A lysine on a short helix stands out from the binding site on the plasmid replication, integration and excision activator of Actinomycetes, a surface otherwise built largely from strands and loops. The binder is a 93-residue helical miniprotein. All structures and all changes in binding described here are computed, and none is measured.

Target sequence: MAISKGHRFPIDFDEAFPQGLVMVGEVSPDNEYQSREDRSVGRPARQRVDELTGKRQWKVAVTDPSEPNAKRASFEITFLADVQPVPTTTEVLPGMRPIELEGLTAEPRVAGNGEFKYQSYVFRATGFKTAGGGRSAKPSGEQSAKAA

Starting binder: GSEIVELIERLIQRAARKNPNSRQVLILLTTLKRIYLAFEEDDEEEEEFLRRAGREDRREFLRRKKFLRKTLRAFKPFLEEEERREDDDDDDQ

Predicted structure:
Amino acid sequence: MAISKGHRFPIDFDEAFPQGLVMVGEVSPDNEYQSREDRSVGRPARQRVDELTGKRQWKVAVTDPSEPNAKRASFEITFLADVQPVPTTTEVLPGMRPIELEGLTAEPRVAGNGEFKYQSYVFRATGFKTAGGGRSAKPSGEQSAKAA
Amino acid sequence: GSEIVELIERLIQRAARKNPNSRQVLILLTTLKRIYLAFEEDDEEEEEFLRRAGREDRREFLRRKKFLRKTLRAFKPFLEEEERREDDDDDDQ
């Protein structure tokens, strides 16, 4: 089998997340750890680069409404992009907006040990989908509908 | 605790009555209620798991809990504002 450990399986967004995702907070750079000494001298943080694609890494917190176990419903998406991804939807509650992702991949992980092994995934994406009708254009005039 | 859940339930009922196109808000509020209830559940099994967990399992559990907490923190100011609005409406009536 040519599939190696750490392989990233492309997956359709609607298949992985049948009720979409809710973005919580903002996209931010995924930076390498910076020591207290580096921070005290004002040394700039270094953004992580994905060695497989050469793209910069970004991160965002999300919540999955379709997850039956509420304790597993909140997690992180890693974006692989040279420019910071910008969401294409509007907030439905303060700090929370529905999103859909482009270029979604799932990397299977086996977590736990012995009798408590379980399967989990690392999710990565290349950006936000352009919302079909969910992005209300706000020309300088006011005509706002909440995005789906 | 039950005061916050009751507030969320009132918000769900209000959203359901106001607009049939508020499905996304209803789904989100219902999800947040489930998360709130699950986060407040302290149980001995969770503590037992953490005592026996290997390093990677504990790290993953704590990472998931961190994001759950981040979600609830983002929701809290909205709940406080909605509680204030309900108090103001009572004063006006």

The binder initially meets the target with helices 2 and 4. On helix 2, I27 and T31 lie against target P65, L28 against target V22, L93 and M96, L32 against target M96, and A38 against the lysine, target K71. R34 hydrogen-bonds to the backbone of target E67 and P68. On helix 4, F67 covers target A61, S74, F75 and E76, T71 hydrogen-bonds to target T63 and S74, and F75 and F78 rest on target L93.

Every change is made in the binder. Each design is compared with the parent, the best sequence so far, which at first is the starting binder.

Engineered into the parent, L28K/A38V/F67L is predicted to loosen binding greatly. Design 1 has no reliable bound structure, so explanations rest on the old contacts. Lysine brings a charge to the nonpolar patch of target V22, L93 and M96, valine adds bulk beside target K71, and leucine replaces the broad ring over target S74 and F75. Any of these could be responsible.

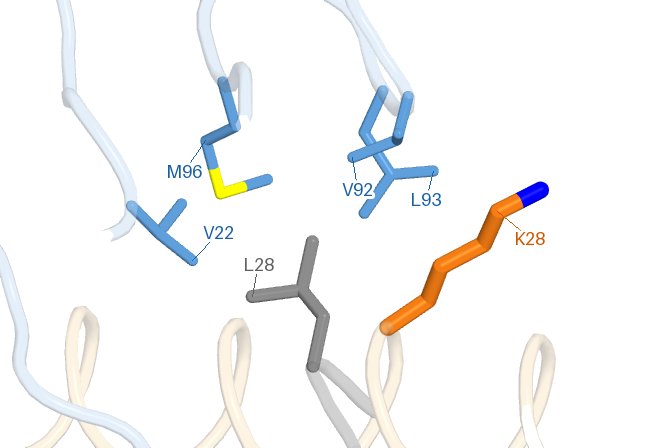
L28K is shown with target V22, V92, L93 and M96, with the old side chain in gray, the new one in orange and target residues in blue. The close-ups each come from a single predicted structure, whose polar contacts are dashed; the text counts only contacts that most of the models share.

Against the target, A38S/F67H makes for a worse binder in the model. In design 2, serine keeps the contact with target K71. Histidine still lies over target S74, F75 and E76 but loses A61, suggesting that a smaller, more polar ring covers these strands less well, although the serine may share the cost.

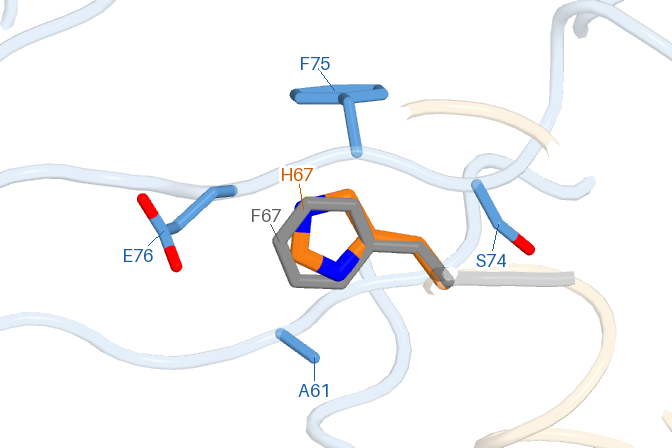
F67H is shown with target A61, S74, F75 and E76.

Predicted affinity following I27A/L28V/A38V, with the parent as reference, decreases sharply. Design 3 cannot be placed on the target with confidence. Shortening the side chains that meet target P65 and the V22/L93/M96 patch may remove too much nonpolar contact at once, and the valine may crowd target K71.

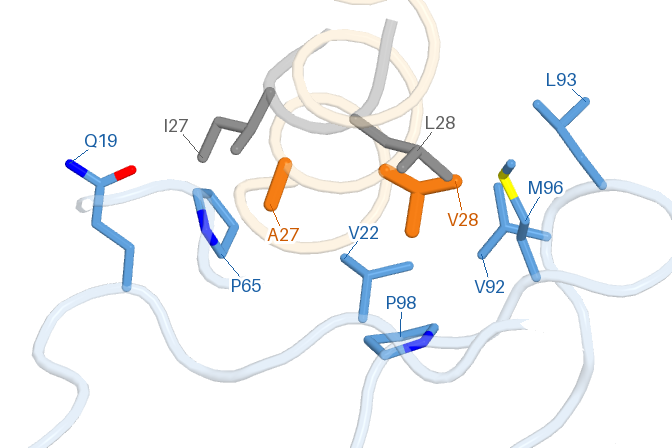
L28V and I27A are shown with target Q19, V22, P65, V92, L93, M96 and P98.

L32M/A38I/F67I is a large predicted loss for binding. Design 4 also lacks a dependable complex. Methionine is a fairly conservative replacement opposite target M96, whereas the isoleucines put a branched group beside target K71 and remove the ring from the strand surface. As in design 1, a larger residue at binder position 38 accompanies loss of F67, and their effects cannot be separated.

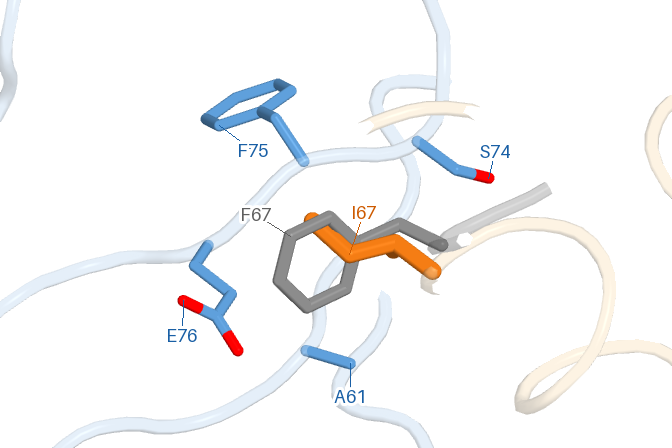
F67I is shown with target A61, S74, F75 and E76.

Modelled binding after V25L/T31F/T71S is far worse than that of the parent. No trustworthy arrangement emerges for design 5. Binder V25 only grazes target V92, but T31 sits directly against target P65, where a phenyl ring may not fit. Serine keeps the hydroxyl that binder T71 offers to target T63 and S74, without the methyl that may help orient it.

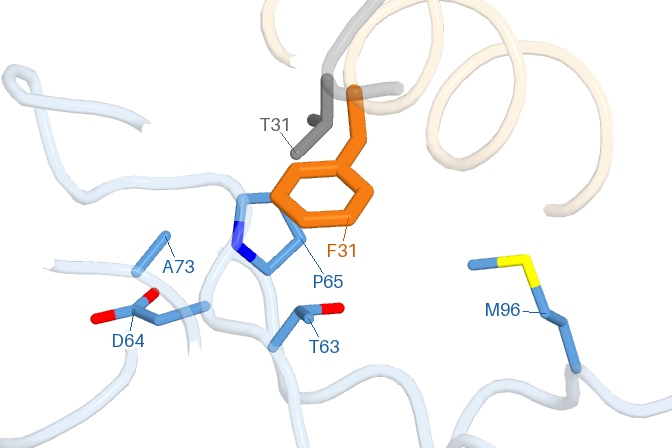
T31F is shown with target T63, D64, P65, A73 and M96.

Against the parent, I35M/F78Y likely loses on binding. In design 6, methionine settles against target T63, which isoleucine only brushes, and tyrosine keeps the phenylalanine's contacts with target L93 and P94. The contacts do not explain the loss.

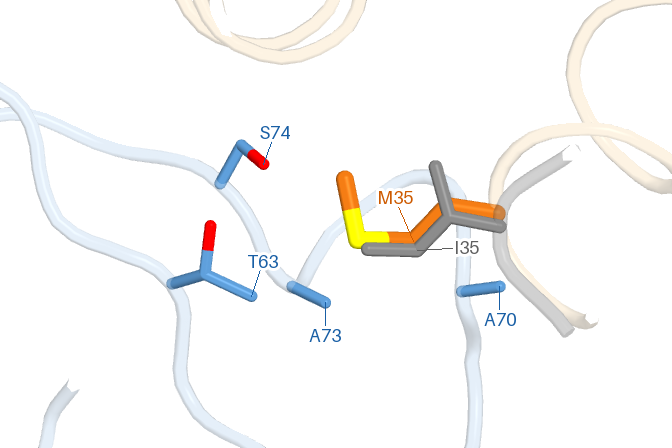
I35M is shown with target T63, A70, A73 and S74.

Introduced into the parent, T31W/R34D/A74I is expected to weaken binding severely. The placement of design 7 is uncertain. Tryptophan again puts a large ring against target P65. Aspartate cannot donate the arginine's hydrogen bonds to the backbone of target E67 and P68, and it brings a negative charge near that glutamate. These plausible costs obscure any effect of the isoleucine near target V24 and M96.

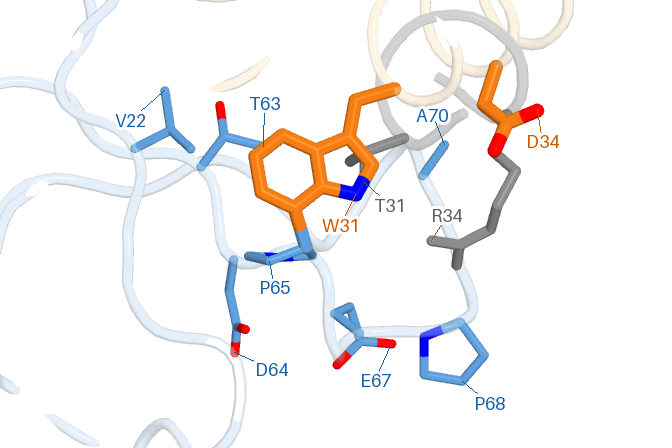
T31W and R34D are shown with target V22, T63, D64, P65, E67, P68 and A70.

V5P/V25L/A74V makes for a better predicted binder. Two marginal contacts become substantial in design 8: leucine reaches target V92 and L93, and valine fits against target V24, G95 and M96. Modestly larger aliphatic groups appear to fill space over this hydrophobic surface. Position 5, on helix 1, has no persistent target contact before or after, though no change is tested alone. The presence of V25L here suggests that the other changes account for design 5. Design 8 becomes the parent.

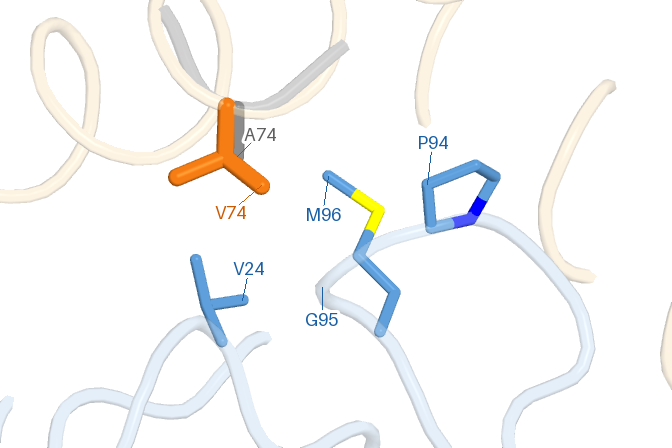
A74V is shown with target V24, P94, G95 and M96.

Computed affinity following L32F/E46K/F67M falls far below that of the parent. In design 9, phenylalanine fails to keep the leucine's contact with target M96, and methionine holds target S74 and F75 but not A61 or E76. The lysine at 46 loses a faint contact with target K71, which instead forms a salt bridge with binder E45. Binder T71 also loses its hydrogen bond to target T63, consistent with poorer seating of helix 4.

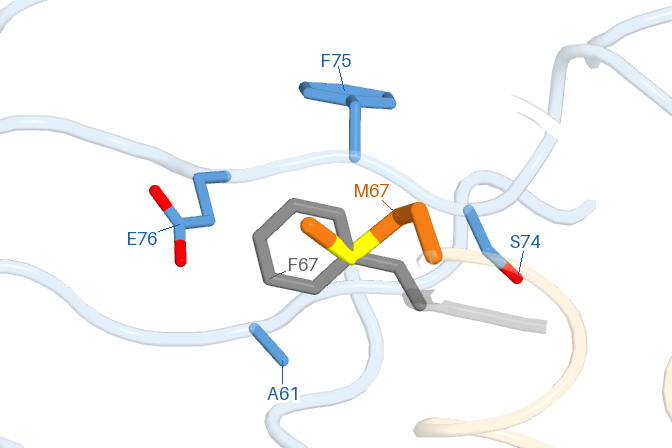
F67M is shown with target A61, S74, F75 and E76.

D57G/L68R is predicted to be about binding-neutral. In design 10, glycine gives up the aspartate's contact with target A111 and its hydrogen bond to the backbone of target G112. Arginine leaves target S74 but stays against target K71 and hydrogen-bonds to its backbone, while binder E60 gains contact with target Y118. Gains and losses may cancel, and the parent is retained.

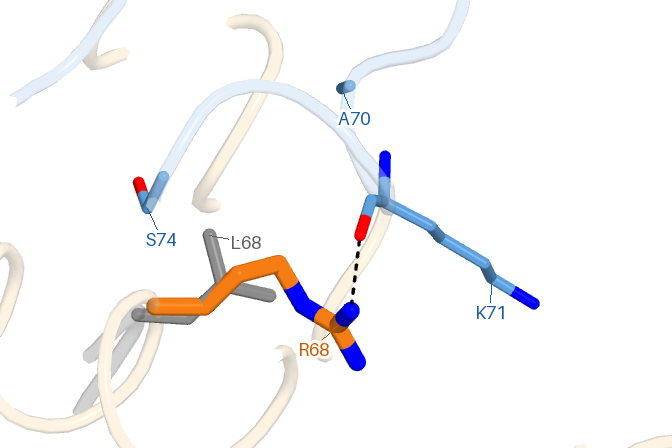
L68R is shown with target A70, K71 and S74.

Binding after L32T/A38G/L68G is modelled as much worse than that of the parent. In design 11, threonine hardly reaches target M96, and glycine at 68 loses target K71 and retains only a trace of contact with S74. Position 38 remains marginal. New contacts, including binder F39 with target K71, do not compensate. Lost nonpolar surface and the helix-destabilizing tendency of glycine are both plausible causes.

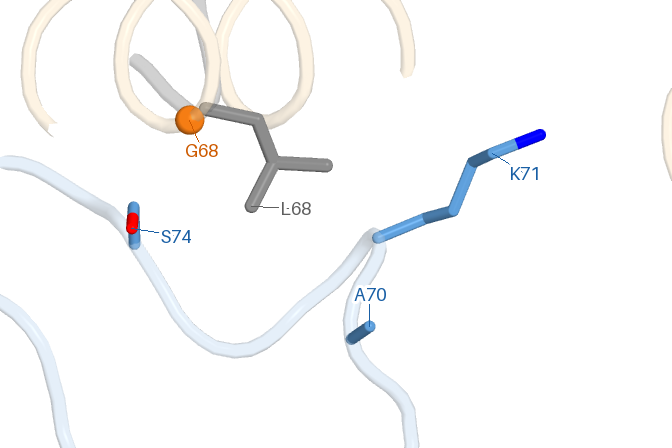
L68G is shown with target A70, K71 and S74.

Against the parent, L28T/L68A likely wins on binding. Both side chains shrink in design 12. Threonine keeps target V22 and trades L93 and M96 for V92, while alanine only skims target A70, K71 and S74. Elsewhere, binder L29 gains target L93, and binder A38 and F39 close on target K71, although binder D57 leaves target G112. The smaller residues may let the helices settle differently, with alanine preserving helical structure better than glycine. Design 12 becomes the parent, with both changes carried forward.

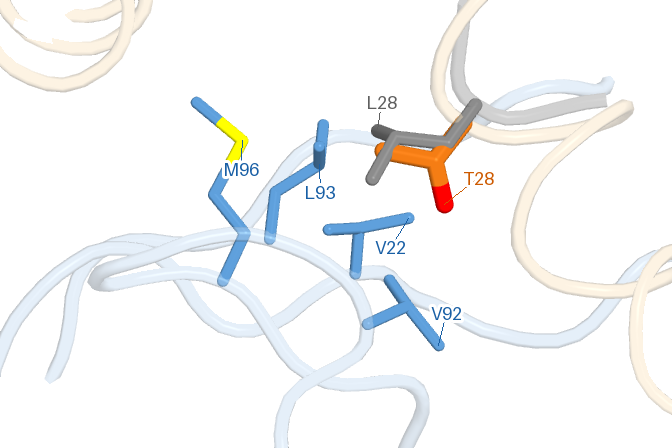
L28T is shown with target V22, V92, L93 and M96.

Built into this parent, F49E/A68F/E81R is predicted to loosen binding. Binder F49, on helix 3, lies against target F116 and Y118, and the glutamate of design 13 holds neither ring. Phenylalanine at 68 merely grazes target S74, as does arginine at 81 with target P94. The backbone hydrogen bond from binder A38 to target K71 and the contact of binder F61 with target R72 also disappear, suggesting that the fit around the short helix is disturbed.

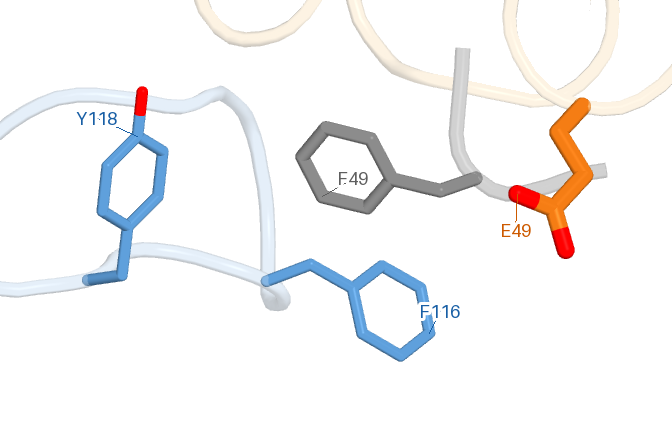
F49E is shown with target F116 and Y118.

T28L/F49E/A68F makes for a far worse binder in the model. Design 14 again loses target F116 and Y118 and gains nothing from the ring at 68. The restored leucine recovers target L93 and M96, but binder L25 loses target V92 and binder L29 loses target L93. The larger drop than in design 13 suggests that threonine suits position 28 better in this parent, although the two designs also differ at position 81.

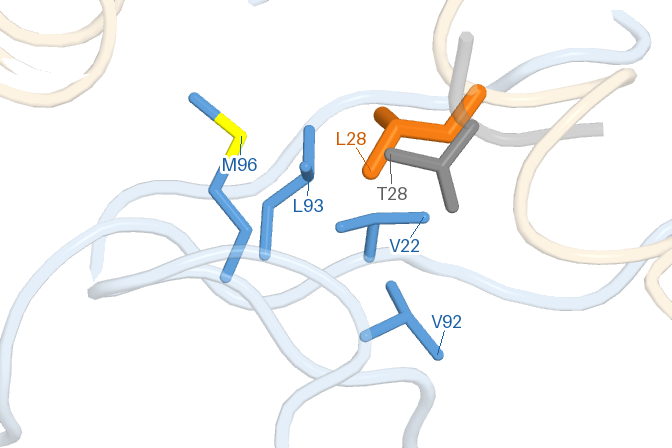
T28L is shown with target V22, V92, L93 and M96.

Expected affinity following L25V/L32K/D57E, relative to the parent, decreases steeply. Design 15 yields no credible complex. Valine shortens the side chain that reaches target V92 and L93, and lysine puts a charge against nonpolar target M96. Both seem more disruptive than lengthening the acidic residue beside target K117, but this is an inference from the parent's contacts.

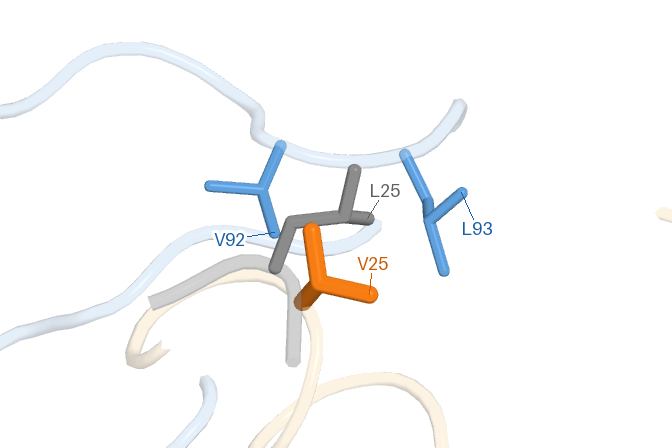
L25V is shown with target V92 and L93, with the variant laid onto the parent's pose.

F49E/E60D/F78A is a large computed loss for binding. Design 16 removes aromatic rings from separate parts of the interface: glutamate again abandons target F116 and Y118, and alanine keeps target P94 but cannot reach L93. Target K71 loses its salt bridge with binder E46 and its hydrogen bond with the A38 backbone. A new hydrogen bond from the aspartate to target Y118 is apparently too little in return.

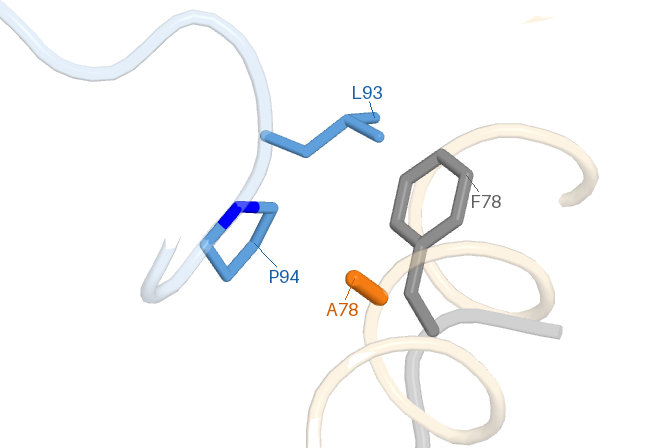
F78A is shown with target L93 and P94.

Predicted binding after F49M/R64Q/V74W is worse than that of the parent. In design 17, methionine keeps target F116 but not Y118. Glutamine removes a close approach of like charges with target R72, but it also gives up the arginine's hydrogen bond to that residue's backbone and its contact with target F75. Tryptophan spreads over target V24, G25, P94 and G95 while leaving M96, so its extra bulk may fit the site less well.

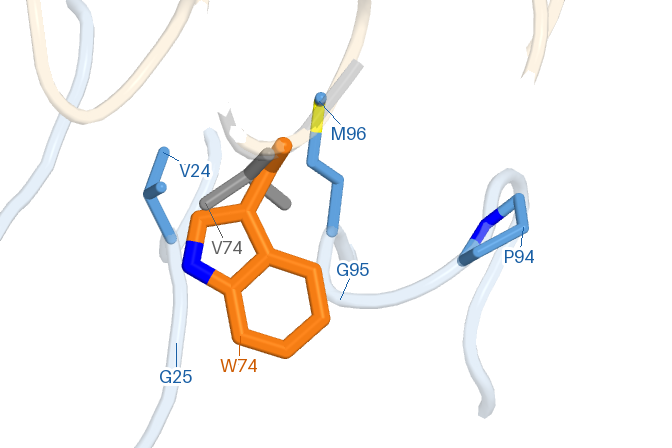
V74W is shown with target V24, G25, P94, G95 and M96.

Against the parent, L25V/E56N/V74S likely loses on binding by a wide margin. In design 18, valine only brushes target V92, and serine keeps just faint contact with target V24 and M96. Asparagine loses an already marginal contact with target G112. This roughly reverses the interface changes of design 8 and supports the inference that positions 25 and 74, together, need enough nonpolar bulk to reach the target.

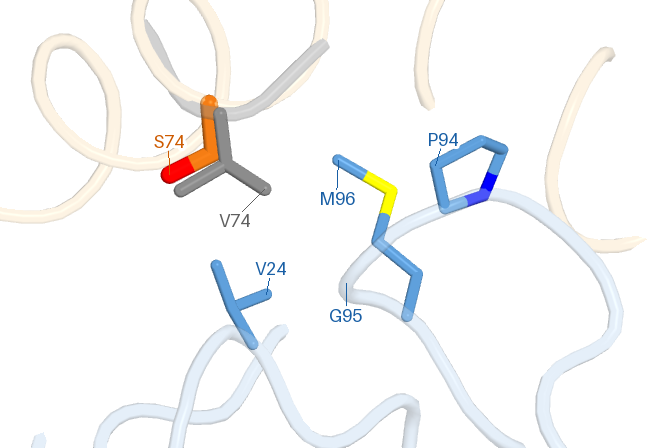
V74S is shown with target V24, P94, G95 and M96.

The best design overall is design 12, which carries V5P/V25L/L28T/L68A/A74V. It has a confidently modelled interface and is predicted to bind far better than the starting binder.

Final binder: GSEIPELIERLIQRAARKNPNSRQLLITLTTLKRIYLAFEEDDEEEEEFLRRAGREDRREFLRRKKFARKTLRVFKPFLEEEERREDDDDDDQ

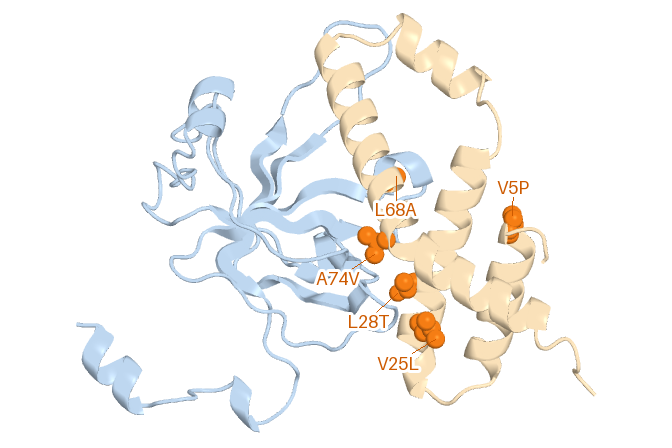
The final complex is shown with the target in pale blue, the binder in pale orange and the side chains that differ from the start as orange spheres.

The predictions favor close nonpolar coverage of target V22, V24 and the stretch from V92 to M96. The binder supplies it with leucines at 25, 29 and 32, valine at 74 and phenylalanines at 75 and 78, alongside a compact threonine at 28. They also favor phenylalanine at 67 over the strands bearing target A61 and S74, and at 49 against target F116 and Y118. The preferred polar contacts are binder R34 and R64 to the target backbone, binder T71 to target T63 and S74, and binder E46 to target K71. Near that lysine, alanines at 38 and 68 appear to leave room for a close approach, although arginine at 68 is tolerated in an earlier parent.

Because changes are always combined, the cautions are also inferences. The predictions disfavor charges at binder positions 28, 32 and 49, large rings at 31, 68 and 74, branched residues at 38, glycines at 38 and 68, and loss of the ring at 67. They favor side chains sized to their sites over bulk alone.